The surface this binder must cover is chemically mixed. Large aromatic rings sit among glutamines and charged groups of both signs, mostly on neighboring strands with one acidic loop between them. A good partner has to cover greasy rings, satisfy polar side chains and place each charge opposite its counterpart, all in a small area. The target is CsgE from Anaeromyxobacter, an accessory protein of curli assembly and transport. Nothing here was measured at the bench: the structures and the binding effects are all computational predictions.

Target sequence: MGTIYRVSWMARQEDQVQLQVDVVDDTTSEVIVRDWIFVPVTATQADAAAAVSAAAQRAYQLDQERRSAEALFMGLSGSIG

Starting design, an antibody Fv with a heavy chain (HC) and a light chain (LC): VH: EVQLVESGGGLVQPGKSLKLSCEASGFTVSDYNMHWVRQAPGRGLESVAYILGKEGRIKYADAVKGRFTVSRDNAKNLLFLQMNILKSEDTAMYYCARIDPETTYWGQGTMVTVSS VL: DIQMTQSPSSLPASLGDRVTINCQASQDIDKYLNWYQQKPGKAPKLLIYYADELADGVPSRFSGSGSGRDSSFTISSLESEDIGSYYCQQISYRPFTFGPGTKLEIK

Backbone model:
Amino acid sequence: MGTIYRVSWMARQEDQVQLQVDVVDDTTSEVIVRDWIFVPVTATQADAAAAVSAAAQRAYQLDQERRSAEALFMGLSGSIG
Amino acid sequence: EVQLVESGGGLVQPGKSLKLSCEASGFTVSDYNMHWVRQAPGRGLESVAYILGKEGRIKYADAVKGRFTVSRDNAKNLLFLQMNILKSEDTAMYYCARIDPETTYWGQGTMVTVSS
Amino acid sequence: DIQMTQSPSSLPASLGDRVTINCQASQDIDKYLNWYQQKPGKAPKLLIYYADELADGVPSRFSGSGSGRDSSFTISSLESEDIGSYYCQQISYRPFTFGPGTKLEIK
């Protein structure tokens, strides 16, 4: 399965770091969804990795739910009696 | 297509107020890191304020802290800069910008002139 | 805040010249540095990001290099449309700060 996530950029803001988290189609290298999270500059590698993983999974899930709903909307039809 | 259009600039007297608007199209303003950047005539670019992503963290340059306020209207996809107690040194072209690491988007700017 | 410097502040050059502009940051910014071109009365235009990557649609005569504190920007053969001001910007530490600019002029 060709879906991965990575931190693609970070920028320091006082005692926090803003991390750019990309969910990427590994086959095409296209960014499917992107989100930003903040972690403290004092975060351990394990805490930061967990936060990034959670953010990526959450962003991907929401994006997939939105795409599924929109596909159903396009198929909606009915009769006016 | 991403576009940013600033408005609300003009000539004002010192001590007065102006509210700048930035209309975004092609993206949702509250999902991205947005910046106000200014440039005094014949001078360089200076960061004024920013508002970051969905959390909406806001910071201001020291020169404008306490006088300028950033806000967003998500329903209309607008970013604002309320400028109070304007000084002659605030005279500048004001740009609305979205700064991503791989690309940046800028409006054409709106000119603010603070003069007696 | 990260202080950015540029040299030279003014650069007279002839068409066809190879020109180089240098940028220094007050601390290590890795490769998180942009280069912009600005024409009079216009917004800045991104030319280079990540120190050495060409932005979309930017001619290959423009290039960048560097990391850490020191970066440079080069136009391999100056054309008349390249006249304007050039700014570096670091995007590693907020607030994102700009260099003071280099005005590129025809001799």

Residues are numbered sequentially along each chain, not by an antibody scheme. The target's rings are W9, W36 and F38; its acids at the site are E14, D15, D22 and D35; its bases are R12 and R34. In the starting model, LC Y32 and F96 lay against W9, HC K59 formed a salt bridge with E14, and HC E102 formed one with R34 while sitting uncomfortably close to D22.

## Trial 1: HC 59 and LC 32, 93, 94

Grafting HC K to Y at position 59, with LC Y to N at 32, Y to S at 93 and R to Y at 94, onto the starting design was predicted to improve its grip on the target. In CDR-H2, K59 had paired with E14; Y59 gave up that salt bridge but touched both Q13 and E14. LC N32 only grazed W9, where Y32 had lain against it, and S93 lost most of Y93's contact with R12. In CDR-L3, R94 had touched Q13, whereas Y94 covered A11, Q13 and Q18. It kept the hydrogen bond to Q18 and the backbone pairing with R12. That broader contact may have helped, but the four substitutions were not separated. All four were carried forward.

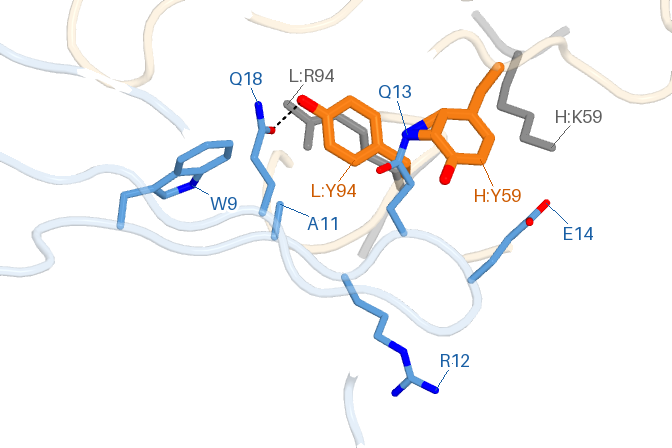
Close-up of LC R to Y at position 94 and HC K to Y at position 59, with old side chains gray, new ones orange and target residues W9, A11, R12, Q13, E14 and Q18 blue. Only one of the repeated predictions is pictured each time, with dashes for its possible hydrogen bonds; the text goes by what most predictions agree on, which may be fewer bonds.

## Trial 2: HC 31 and LC 93, 94

HC D to E at position 31, LC S to G at 93 and LC Y to L at 94, against the target: strongly unfavorable, by prediction. In the running best, D31 skimmed W36 and S93 skimmed A11 and R12, while Y94 held A11, Q13, Q18 and the backbone of R12. The model gave no trustworthy placement for the variant, so its new contacts cannot be read. Leucine cannot form a side-chain hydrogen bond, which may have mattered at 94, though the trial does not isolate it. The running best stayed as it was.

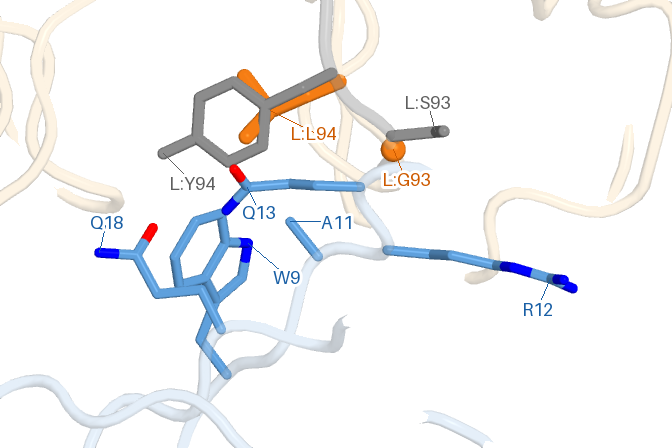
Close-up of LC Y to L at position 94 and LC S to G at position 93, with target residues W9, A11, R12, Q13 and Q18.

## Trial 3: LC 94

With the running best as the baseline, LC Y to K at position 94 was predicted to lower affinity for the target by a wide margin. This was a single substitution, so the effect belongs to position 94. Y94 had touched A11, Q13 and Q18, with a hydrogen bond to Q18; no reliable pose emerged with K94. The likeliest reason is the loss of the aromatic ring, which a flexible, charged lysine does not replace. The substitution was dropped.

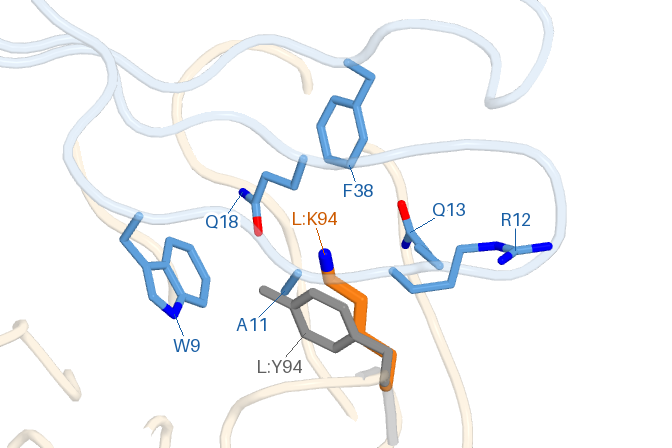
Close-up of LC Y to K at position 94, the variant laid onto the earlier design's pose, with target residues W9, A11, R12, Q13, Q18 and F38.

## Trial 4: HC 102

The binder bearing HC E to N at position 102 was predicted to underperform the running best. In CDR-H3, E102 had formed a salt bridge with R34. N102 made hydrogen bonds to R34 and Q20 instead. Elsewhere, HC K54 gained a salt bridge with D35 and HC Y50 a hydrogen bond to Q13, while HC N33 lost its contact with W36. Asparagine carries no charge, so the lost salt bridge probably outweighed the added hydrogen bonds. E102 was retained.

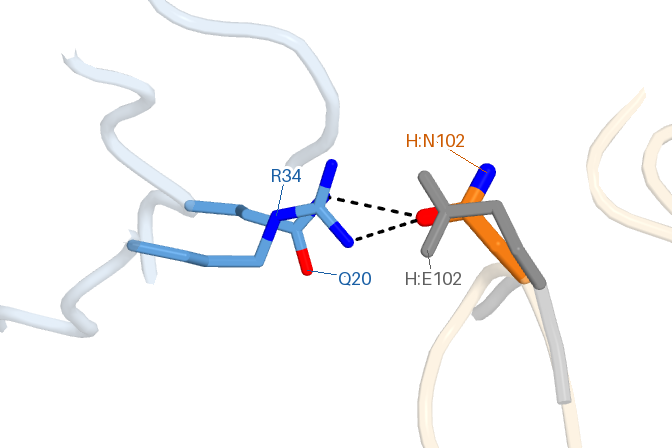
Close-up of HC E to N at position 102, with target residues Q20 and R34.

## Trial 5: HC 59 and LC 92, 93, 94

Introducing HC Y to K at position 59, with LC S to Y at 92, S to I at 93 and Y to L at 94, into the binder was predicted to decrease its affinity for the target sharply. Before the change, HC Y59 touched Q13 and E14, LC S92 paired backbone to backbone with R12, and Y94 made its broad contact. Afterward, the model could not place the binder with confidence. Removing the ring at 94 may have contributed, but with four substitutions at once the loss cannot be assigned. None was kept.

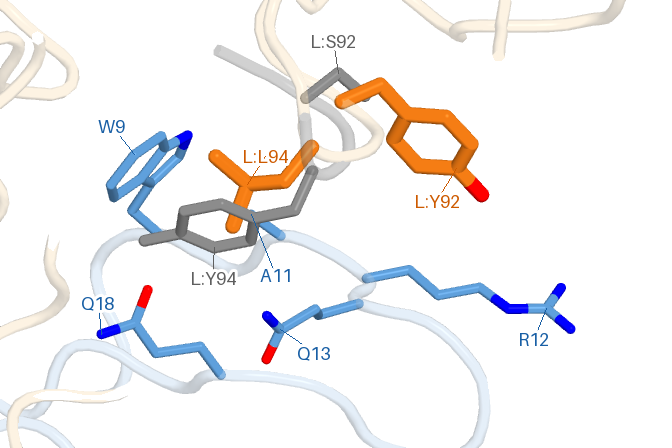
Close-up of LC Y to L at position 94 and LC S to Y at position 92, with target residues W9, A11, R12, Q13 and Q18.

## Trial 6: HC 31, 57, 59 and LC 92

Grafting HC D to E at position 31, R to L at 57 and Y to M at 59, plus LC S to Q at 92, onto the running best was predicted to loosen its grip on the target. E31 found a salt bridge with the target's R66. L57 kept the contact with F38 but exchanged Q16 for Q13, and M59 held Q13 but let go of E14. Q92 preserved the backbone pairing with R12, and the side chain of LC S93 gained a hydrogen bond to R12's backbone. These contacts do not clearly explain the loss. The running best stood.

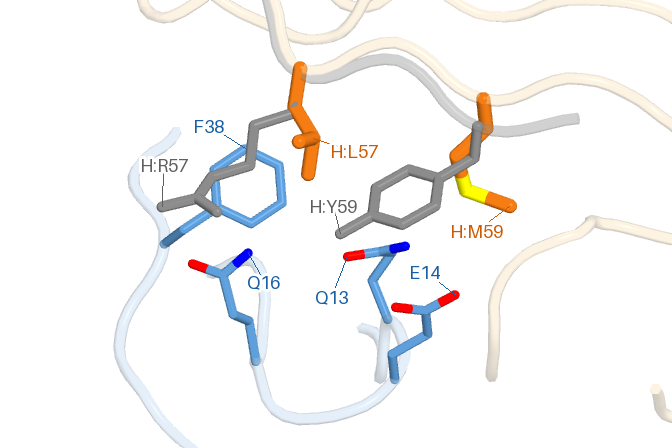
Close-up of HC R to L at position 57 and HC Y to M at position 59, with target residues Q13, E14, Q16 and F38.

## Trial 7: LC 93

LC S to Y at position 93, against the target: favorable, by prediction. S93 had only brushed A11 and R12, whereas Y93 lay against R12. HC E55 also came into contact with F38. The larger aromatic side chain probably offers R12 a surface that serine is too small to provide. This single substitution brought back the starting residue, and it was carried forward.

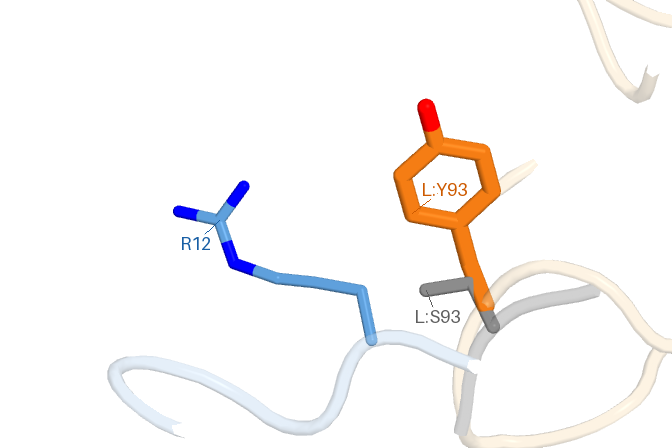
Close-up of LC S to Y at position 93, with target residue R12.

## Trial 8: LC 32, 92, 94

With the running best as the baseline, LC N to Y at position 32, S to Y at 92 and Y to L at 94 were together predicted to lower affinity for the target greatly. N32 had made only slight contact with W9 and M10; S92 and Y94 had both paired with R12 through their backbones. No dependable pose was found for the variant. The missing ring at 94 is again a plausible contributor, but the trial cannot separate it from the other two. All three were set aside.

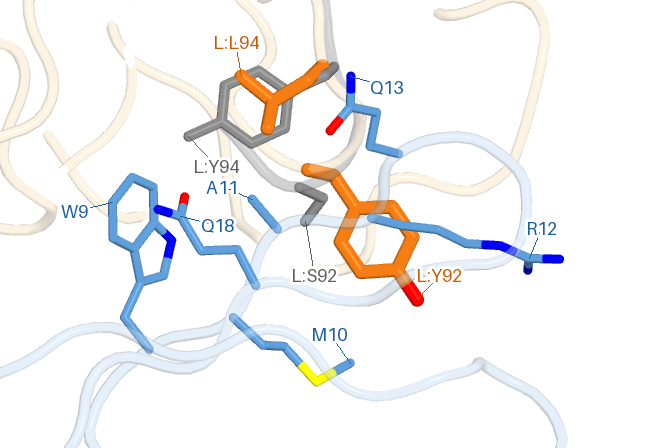
Close-up of LC Y to L at position 94 and LC S to Y at position 92, with target residues W9, M10, A11, R12, Q13 and Q18.

## Trial 9: HC 57 and LC 92, 93

The binder bearing HC R to L at position 57, LC S to M at 92 and LC Y to R at 93 was predicted to underperform the running best by a large margin. R57 had been in contact with F38, S92 had paired with the backbone of R12, and Y93 had lain against R12's side chain. The variant's placement was too uncertain to interpret. R93 would bring a positive charge toward the positive R12, a likely source of repulsion, though the other two changes may share the blame. The running best was unchanged.

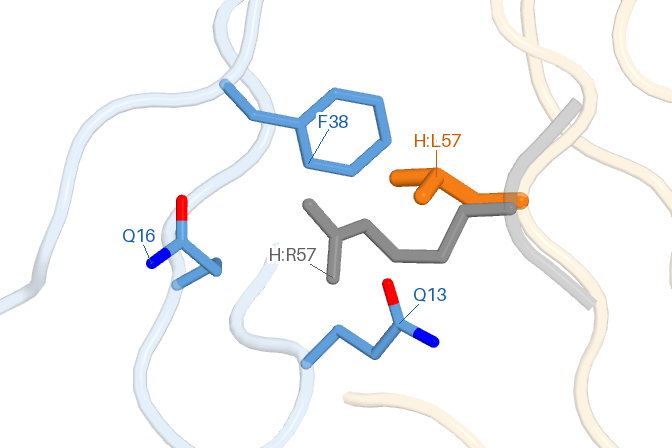
Close-up of HC R to L at position 57, the variant laid onto the earlier design's pose, with target residues Q13, Q16 and F38.

## Trial 10: HC 33

Introducing HC N to S at position 33 into the binder was predicted to leave its affinity for the target about the same. In CDR-H1, N33 had hydrogen bonded to Q18, which S33 merely grazed. HC E102 also lost a hydrogen bond to Q20, and HC R57 left F38. In return, R57 formed salt bridges with E14 and D15, and HC L52 touched Q13. The new charge pairs may have offset the losses. The substitution was not carried forward.

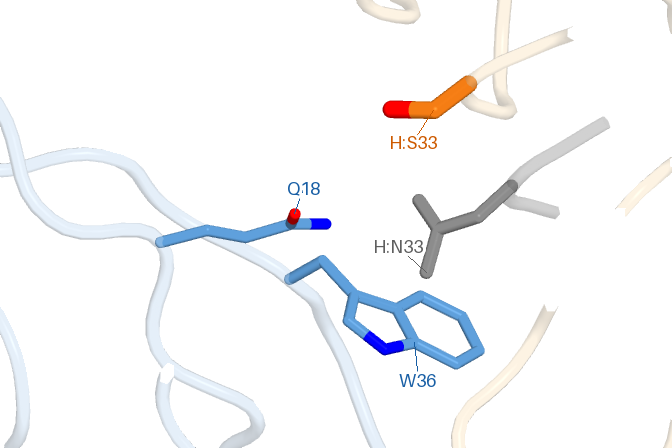
Close-up of HC N to S at position 33, with target residues Q18 and W36.

## Trial 11: LC 30, 91, 92

Grafting LC D to N at position 30, I to L at 91 and S to A at 92 onto the running best was predicted to loosen its grip on the target severely. D30 had no lasting contact with the target. I91 touched W9 and hydrogen bonded to it through its backbone, and S92 paired with R12 backbone to backbone. The variant had no pose worth trusting, so the contacts cannot show which change mattered. The running best remained.

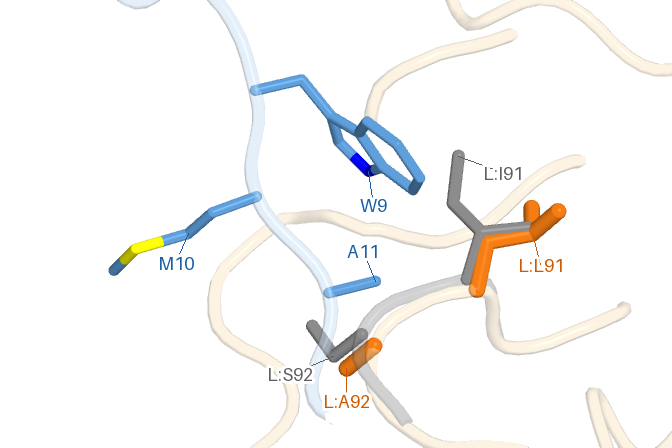
Close-up of LC I to L at position 91 and LC S to A at position 92, the variant laid onto the earlier design's pose, with target residues W9, M10 and A11.

## Trial 12: HC 33, 59 and LC 32

HC N to S at position 33, HC Y to K at 59 and LC N to Y at 32, against the target: favorable, by prediction. S33 again traded the hydrogen bond to Q18 for light contact. Y59, by then only skimming Q13, became K59, which formed a salt bridge with E14. Y32 lay against W9, where N32 had barely reached. HC R57 also paired with E14, and HC E55 hydrogen bonded to Q16. Opposite charges at E14 and a ring against W9 are a sensible explanation, though the three were not tested apart. All were carried forward.

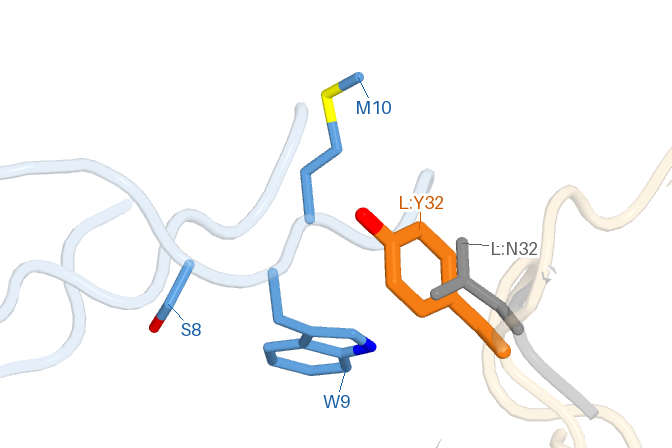
Close-up of LC N to Y at position 32, with target residues S8, W9 and M10.

## Trial 13: LC 91

With the running best as the baseline, LC I to L at position 91 was predicted to lower affinity for the target dramatically. L91 kept the backbone hydrogen bond to W9 but lost the side-chain contact. Across the interface, HC R57 gave up its salt bridges with E14 and D15 for contact with F38, and HC E55 lost its hydrogen bond to Q16. Isoleucine and leucine are equally greasy and equal in size, so the shape of the side chain probably matters here. I91 stayed.

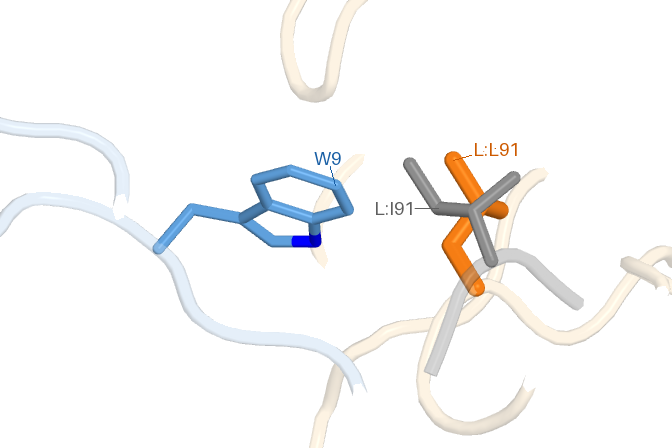
Close-up of LC I to L at position 91, with target residue W9.

## Trial 14: HC 50, 52 and LC 50

The binder bearing HC Y to P at position 50, HC L to V at 52 and LC Y to S at 50 was predicted to underperform the running best by far. HC Y50 had touched and hydrogen bonded to Q13; P50 did neither. V52 kept F38 but lost Q13, and LC S50 lost the contact Y50 had made with W9. HC K54's salt bridge with D35 disappeared too. Replacing two tyrosines with smaller residues likely removed useful contact, but the shares are unknown. None was adopted.

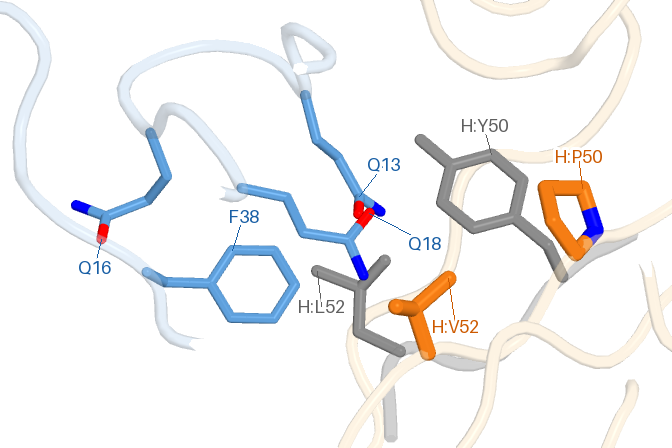
Close-up of HC L to V at position 52 and HC Y to P at position 50, with target residues Q13, Q16, Q18 and F38.

## Trial 15: HC 33, 58, 100 and LC 92

Introducing HC S to N at position 33, I to T at 58 and D to S at 100, with LC S to Y at 92, into the binder was predicted to decrease its affinity for the target heavily. N33 regained its hydrogen bond to Q18 and touched W36. Position 58 had no steady contact before or after, and S100 made only light contacts. Y92 kept the backbone pairing and added side-chain contact with R12. Yet HC Y50 and L52 both lost Q13. These mixed changes do not fully explain so large a drop. The running best held.

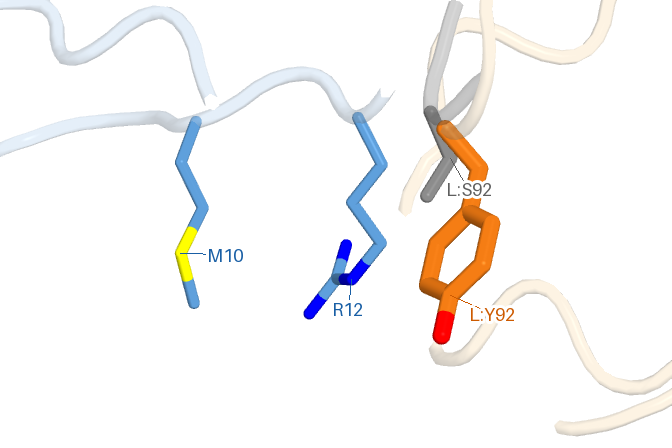
Close-up of LC S to Y at position 92, with target residues M10 and R12.

## Trial 16: HC 33 and LC 92, 94

Grafting HC S to N at position 33, LC S to Y at 92 and LC Y to L at 94 onto the running best was predicted to loosen its grip on the target drastically. S33 had offered only faint contact with Q18 and F38, while Y94 supplied contacts with A11, Q13 and Q18. The model reached no convincing pose. Loss of the tyrosine at 94 is a reasonable suspect, but it was not tested alone here. All three were discarded.

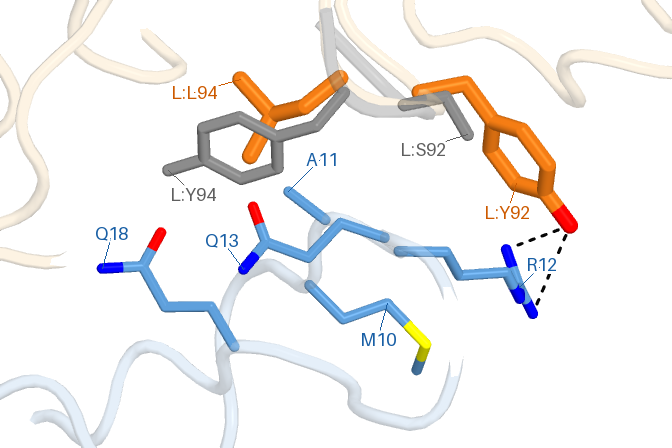
Close-up of LC Y to L at position 94 and LC S to Y at position 92, with target residues M10, A11, R12, Q13 and Q18.

## Trial 17: HC 54 and LC 50, 92

HC K to R at position 54, LC Y to S at 50 and LC S to Y at 92, against the target: strongly unfavorable, by prediction. R54 kept the salt bridge with D35, as its matching charge would allow, and Y92 kept the backbone pairing with R12. S50, however, no longer reached W9. That lost ring is the clearest change in contact, though the bulkier residue at 92 could also have contributed. The running best was left intact.

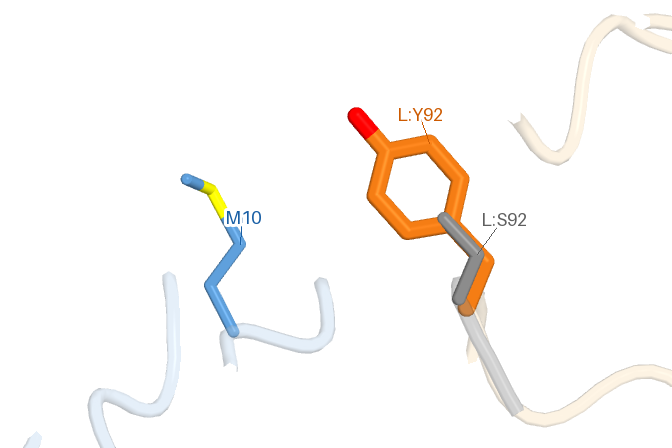
Close-up of LC S to Y at position 92, with target residue M10.

## The final design

The overall best was the design from trial 12, predicted to bind far better than the start. Because several substitutions were later reversed, it differs from the start at only two positions: HC N to S at 33 and LC R to Y at 94.

Final design: VH: EVQLVESGGGLVQPGKSLKLSCEASGFTVSDYSMHWVRQAPGRGLESVAYILGKEGRIKYADAVKGRFTVSRDNAKNLLFLQMNILKSEDTAMYYCARIDPETTYWGQGTMVTVSS VL: DIQMTQSPSSLPASLGDRVTINCQASQDIDKYLNWYQQKPGKAPKLLIYYADELADGVPSRFSGSGSGRDSSFTISSLESEDIGSYYCQQISYYPFTFGPGTKLEIK

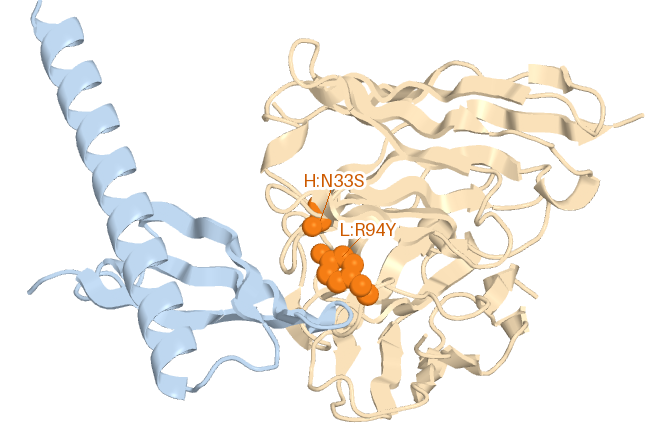
The whole final complex, with the target pale blue, the binder pale orange and the side chains that differ from the start shown as orange spheres.

## What this target wants from a binder

The predictions favor a tyrosine at LC 94, where it covers A11, Q13 and Q18. Lysine alone was far worse there, and every group containing leucine failed badly. Since HC N to S at 33 was nearly neutral by itself, Y94 probably accounts for much of the gain over the start.

W9 calls for a snug, mostly aromatic pocket: LC Y32, Y50 and F96, with I91 beside them. Leucine at 91 is best avoided, and serine at LC 50 appeared only in groups that fared far worse. The case for Y32 is less settled, because asparagine there was once part of a favorable group.

R12 favors tyrosine at LC 93, which beat serine in a direct test; arginine there is a poor prospect on charge grounds. LC 92 is best left as serine. No replacement there was tested alone, but every group containing one did worse.

Charges should face their opposites. HC K54, R57 and K59 suit D35, E14 and D15, although tyrosine at 59 also featured in a favorable group. HC E102 suits R34, and neutral asparagine was worse. Finally, HC Y50 and L52 are worth keeping for their contacts with Q13 and F38, though they were only changed together.